Biochemist: The target is a nuclear transport factor 2 family protein from Mucilaginibacter.

Target sequence: MKKKILITCLMWVLGGALVNATPDREGRMYDKVIKTFIESHMTSAYQKLNSVLADNAVFKLSRGEGILVQTKSALVEQLKKEPAINQNCDYSYDIMAESDAIVIAKVNFFYPDGVQENYLMLERNPDKEWKIANVYKMFPAKQEVNDTRGLVSK

Starting minibinder: GVKETLRNLGKMNQSEQADALFELLDAIRKAAEEDPENAEKYDREEEAVLMLYRVAMFLGPLTDESIERAIEYLREGE

The structures and outcomes we discuss are computed predictions, plausible but unconfirmed by measurement.

The first design makes M51T and V55K in the binder's third helix, where M51 rests against target Q78 and V55 against target E82. What happens?

Structural biologist: Predicted affinity decreases, and no reliable binding arrangement emerges. Both edits replace nonpolar side chains facing a target helix, which may cost packing, but their effects can't be separated.

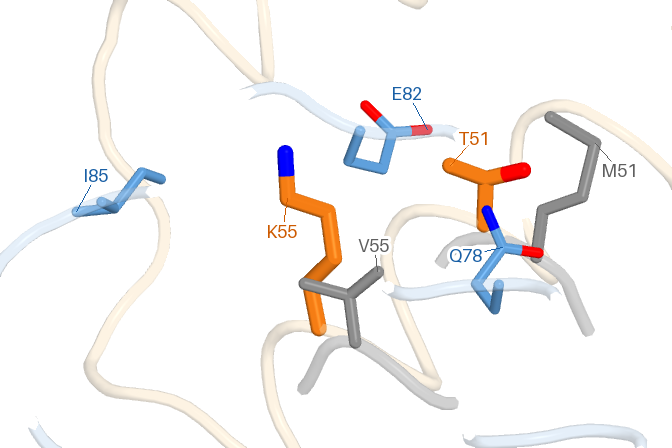
M51T and V55K near target Q78 and E82, with old side chains gray, new ones orange and target residues blue. Each close-up shows one of several predicted models, with close polar atoms joined by dashes; the discussion ignores those that don't recur across predictions.

Biochemist: R69, in the fourth helix, forms a salt bridge with target E82. What about R69F?

Structural biologist: Predicted affinity is lower, and the binder's placement becomes uncertain. A rigid aromatic ring probably fits poorly beside this charged surface.

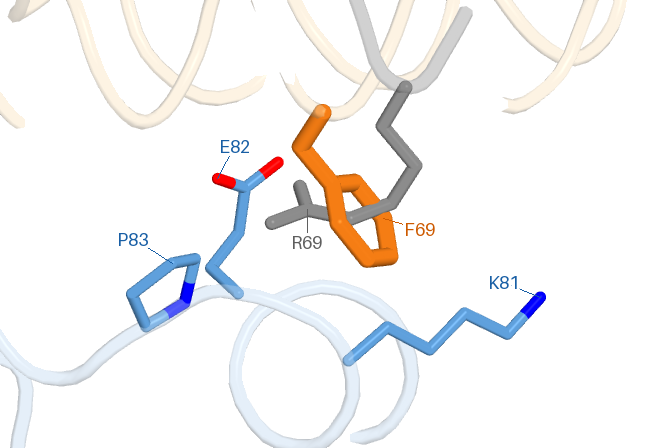
R69F beside target K81, E82 and P83.

Biochemist: Next come Q14N and L59F. Q14, in the second helix, touches target Y111 and F139 and hydrogen-bonds with D113 and Q116. Loop residue L59 meets target S44 and L79.

Structural biologist: Predicted affinity is about the same. N14 keeps only the Q116 bond. The new phenylalanine retains leucine's contacts and adds packing on target H41 and backbone hydrogen bonds with H41, Q87 and Y111. Gains and losses may cancel.

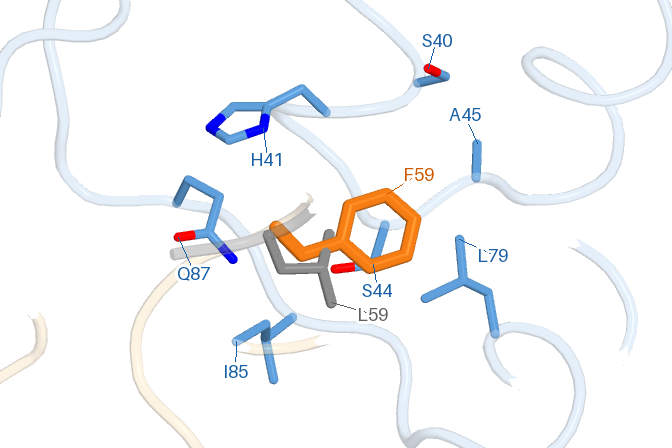
L59F among target H41, S44, L79 and Q87.

Biochemist: And Q14A alone, trimming that same glutamine to a methyl group?

Structural biologist: Again, predicted affinity hardly moves. Only the backbone hydrogen bond with target D113 remains, suggesting that the glutamine side chain contributes little overall.

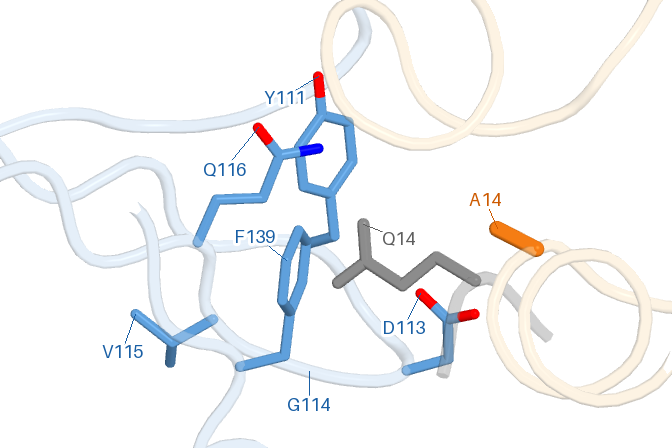
Q14A near target Y111, D113, Q116 and F139.

Biochemist: Now R54Q with F58Y, in the third helix. R54 hydrogen-bonds to target Q70 and lies against A74 and Q78. F58 sits among target F37, S40, H41, L49, F59, L75 and L79.

Structural biologist: Predicted affinity decreases, with no dependable model of the complex. Glutamine has less reach than arginine, and tyrosine brings a hydroxyl into a largely hydrophobic pocket. Either could be responsible.

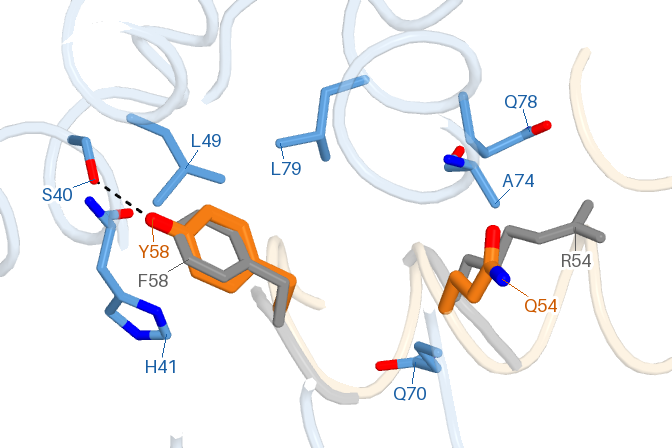
R54Q and F58Y near target H41, L49, Q70, Q78 and L79.

Biochemist: S15, early in the second helix, makes a backbone hydrogen bond with target R63. What does S15P do?

Structural biologist: Predicted affinity increases, and this becomes the parent sequence. Proline packs against target F139, while binder Q14 gains packing on target Q116 and binder M57 on target L68. Proline often suits a helix's first turn, so it may steady the backbone while adding nonpolar contact.

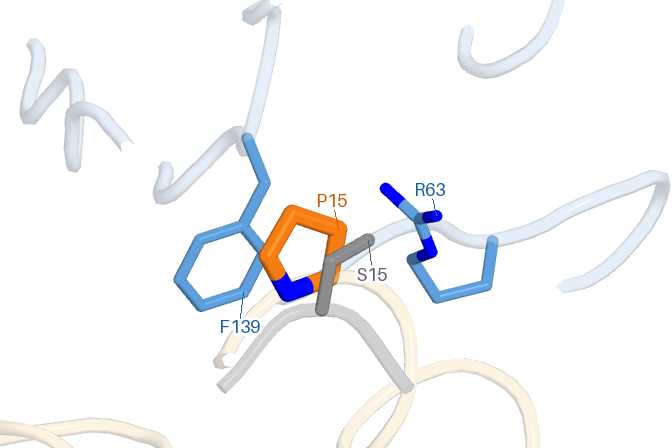
S15P beside target R63 and F139.

Biochemist: What about M51Q, changing the methionine that rests on target Q78?

Structural biologist: It gives lower predicted affinity. Glutamine still touches Q78, but nearby contacts rearrange: binder M57 loses target L68, for instance, and binder F58 loses target F37. That may matter more than the local swap.

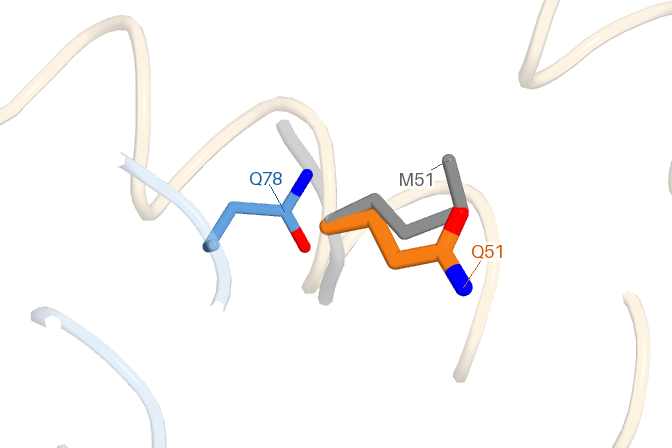
M51Q beside target Q78.

Biochemist: And R69G, removing the side chain that pairs with target E82?

Structural biologist: Predicted affinity decreases. Glycine makes no lasting contact with the target, and it may also loosen the helix.

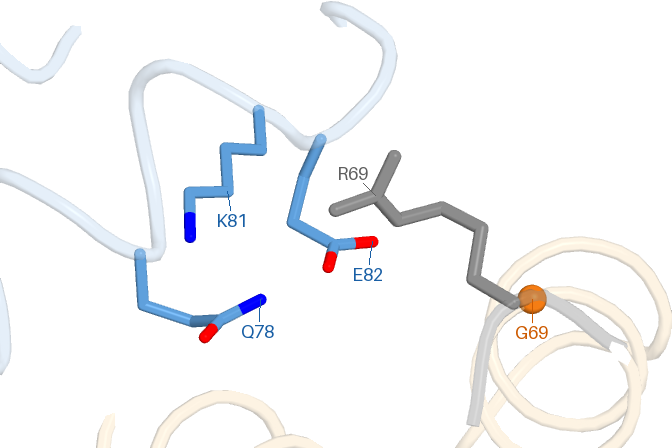
R69G near target K81 and E82.

Biochemist: The next design combines A56S and F58A. A56 only grazes target K137 and F139, while F58 fills the pocket around target L49, L75 and L79.

Structural biologist: Predicted affinity is higher, so both edits enter the parent sequence. A58 keeps just the L79 contact and the backbone bond with target H41, and S56 brushes target Q116 and K137. The contacts don't explain the gain, and neither edit can be credited alone.

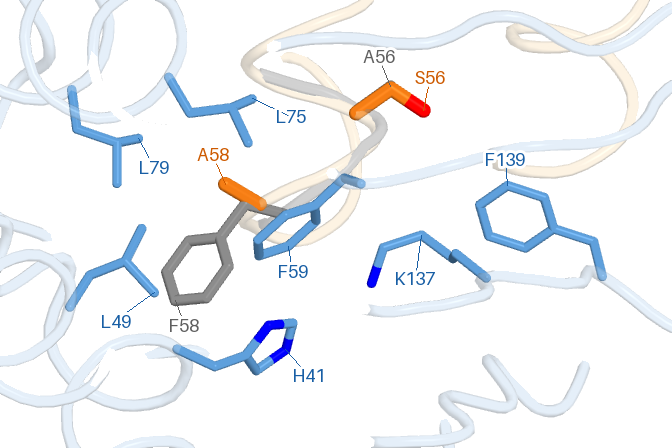
A56S and F58A near target H41, L75, L79 and K137.

Biochemist: M57 spreads across target F59, K60, L61, L68, Q70 and L75, with a backbone hydrogen bond to K137. How does M57V fare?

Structural biologist: Predicted affinity is much lower. Valine keeps that bond but loses target K60, L68 and Q70, and binder M51 comes away from target Q78. A short, branched side chain apparently can't cover this patch of sheet as flexible methionine does.

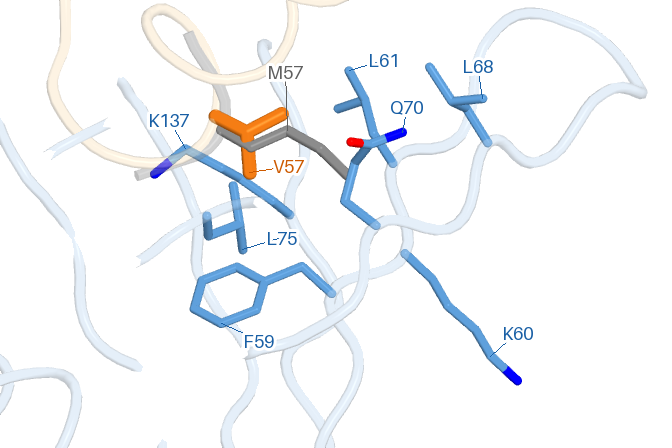
M57V against target F59, L61, L68, Q70 and L75.

Biochemist: In the parent sequence, R69 both pairs with target E82 and hydrogen-bonds to the backbone of target K81. What about R69M?

Structural biologist: Predicted affinity is essentially unchanged. Methionine packs against both residues, so the salt bridge seems replaceable. Given the phenylalanine and glycine results, length and flexibility may count for more than charge.

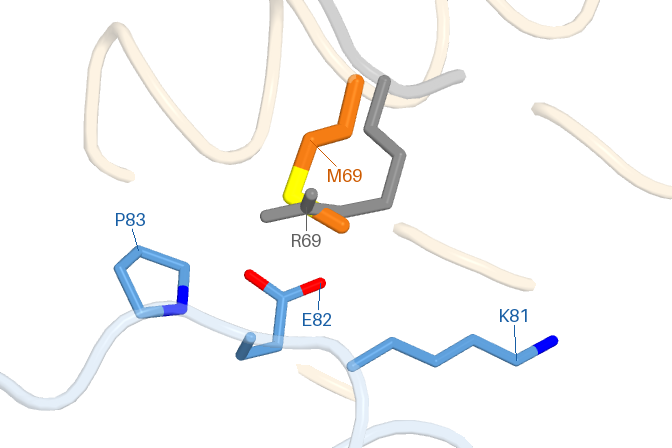
R69M beside target K81 and E82.

Biochemist: Then R69K at that same site, together with P15D? P15 touches target F139 and has a backbone bond with target R63.

Structural biologist: That leaves predicted affinity about level. D15 keeps those contacts and adds a salt bridge with R63, while K69 holds the K81 backbone but loses E82. One salt bridge may offset the other, though lysine also fits the idea that a long, flexible chain suffices.

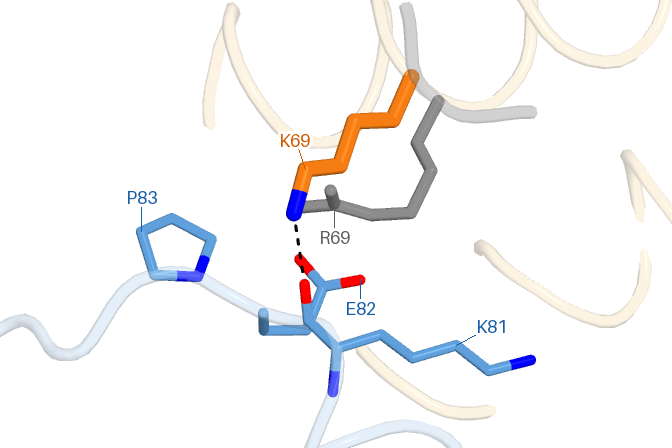
R69K near target K81 and E82.

Biochemist: N13, in the loop before the second helix, leans on target D113. What does N13H do?

Structural biologist: Predicted affinity decreases sharply. Histidine keeps the contact and even adds a hydrogen bond to D113, but distant bonds rearrange, with binder S66 losing target E82 and binder G60 losing target Q87. The ring may nudge the whole binder, though the size of the loss is hard to explain.

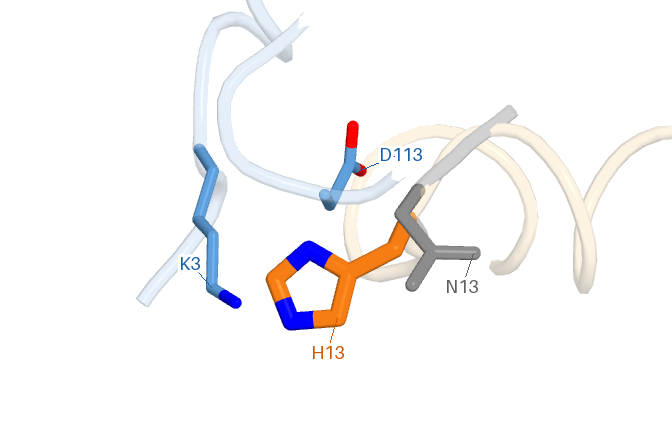
N13H near target K3 and D113, with the old binder laid onto the new pose.

Biochemist: Y53, in the third helix, lies on target L61 and L68. What about Y53V?

Structural biologist: Predicted affinity increases, giving a new parent sequence. Valine keeps only L68, but binder F22 now reaches target L61, S62 and I67. Removing the bulky tyrosine probably lets F22 settle against the sheet.

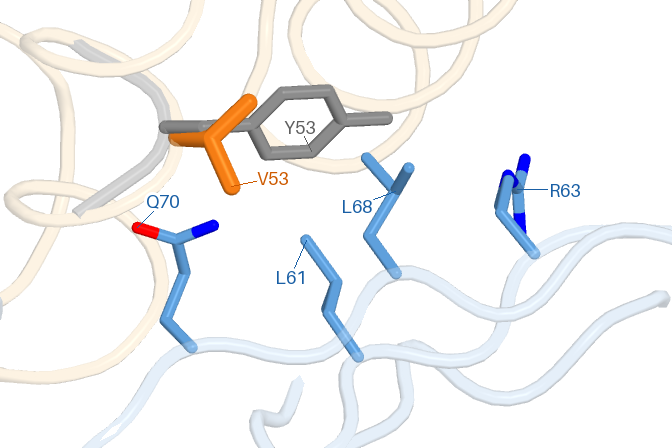
Y53V beside target L61 and L68.

Biochemist: Now M51Q is paired with A58L. M51 touches target Q78, and A58 touches target L79.

Structural biologist: Predicted affinity is higher, and both edits join the parent sequence. L58 packs against target L75, Q78 and L79, with a backbone bond to H41, while Q51 only skims Q78. Leucine refilling the hydrophobic pocket is a plausible reason, as M51Q alone was unfavorable earlier, but this design doesn't isolate it.

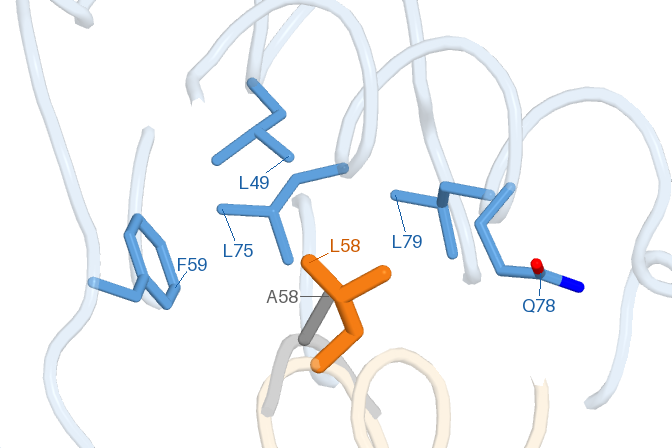
A58L among target L75, Q78 and L79.

Biochemist: What about Q14V with E16W? Q14 engages target Y111, D113, Q116 and F139, whereas E16 has no persistent target contact.

Structural biologist: Predicted affinity is far lower, and the binder finds no convincing position. Since position 14 tolerated alanine, losing glutamine's contacts seems insufficient as a cause. Branched valine or bulky tryptophan might disturb the start of the helix.

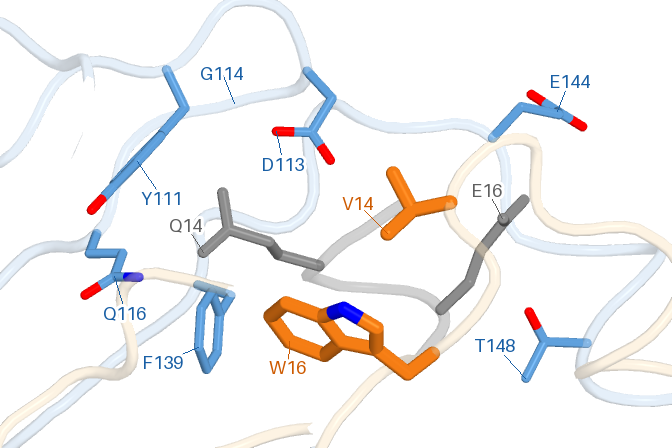
Q14V and E16W near target Y111, D113, Q116 and F139, with the variant laid onto the earlier design's pose.

Biochemist: And E16D alone, shortening that non-contacting side chain while keeping its charge?

Structural biologist: Predicted affinity decreases steeply. Aspartate makes no steady contact either, yet the binder shifts: Q14 loses its hydrogen bonds with target D113, and P15 its bond with target R63. Glutamate may help shape this end of the helix, an indirect role that would also fit the tryptophan design.

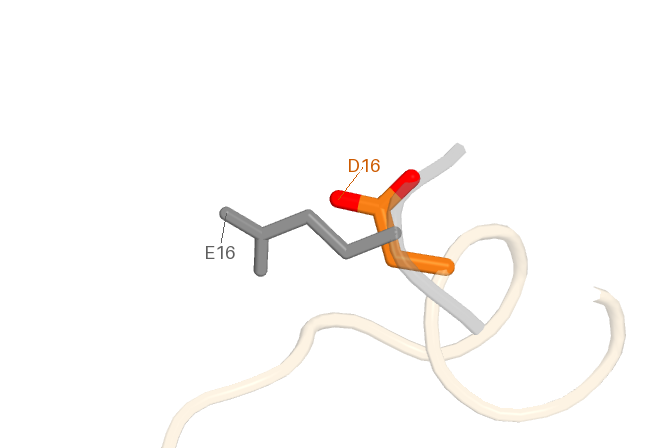
E16D, with the old binder laid onto the new pose and no target residue close enough to draw.

Biochemist: Which design is best overall?

Structural biologist: The one carrying S15P, M51Q, Y53V, A56S and F58L. Its predicted affinity is far higher than the starting design's, and its interface is modelled with confidence.

Its sequence: GVKETLRNLGKMNQPEQADALFELLDAIRKAAEEDPENAEKYDREEEAVLQLVRVSMLLGPLTDESIERAIEYLREGE

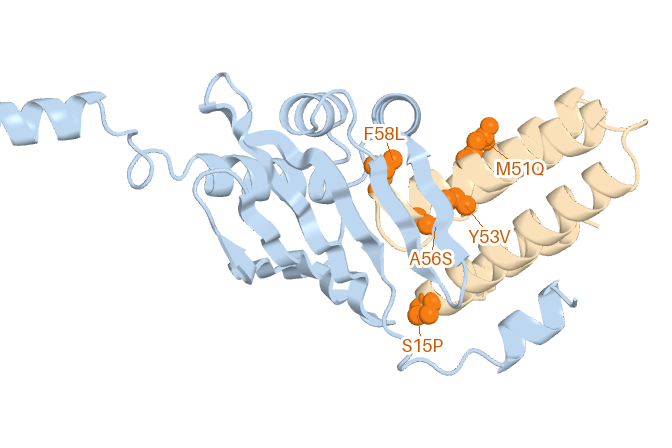
The final complex, with the target pale blue, the binder pale orange and side chains that differ from the start as orange spheres.

Biochemist: So what does this target want from a binder?

Structural biologist: The predictions favor a hydrophobic center: long, flexible methionine at binder position 57 across target F59, L61 and L68, and leucine at 58 against target L75 and L79. A smaller side chain at 53 appears to make room for binder F22 on the sheet. Binder R54 and V55 lie along the target helix bearing Q78, and were only changed in unfavorable pairs.

At one edge, position 69 suits a long, flexible side chain beside target K81 and E82, not necessarily charged. At the other, proline at 15 meets target F139 and binder D19 pairs with target R63, while position 14 tolerates smaller residues.

The predictions argue against valine at 57, glycine or phenylalanine at 69, histidine at 13, and replacing E16, even though it makes no steady contact with the target.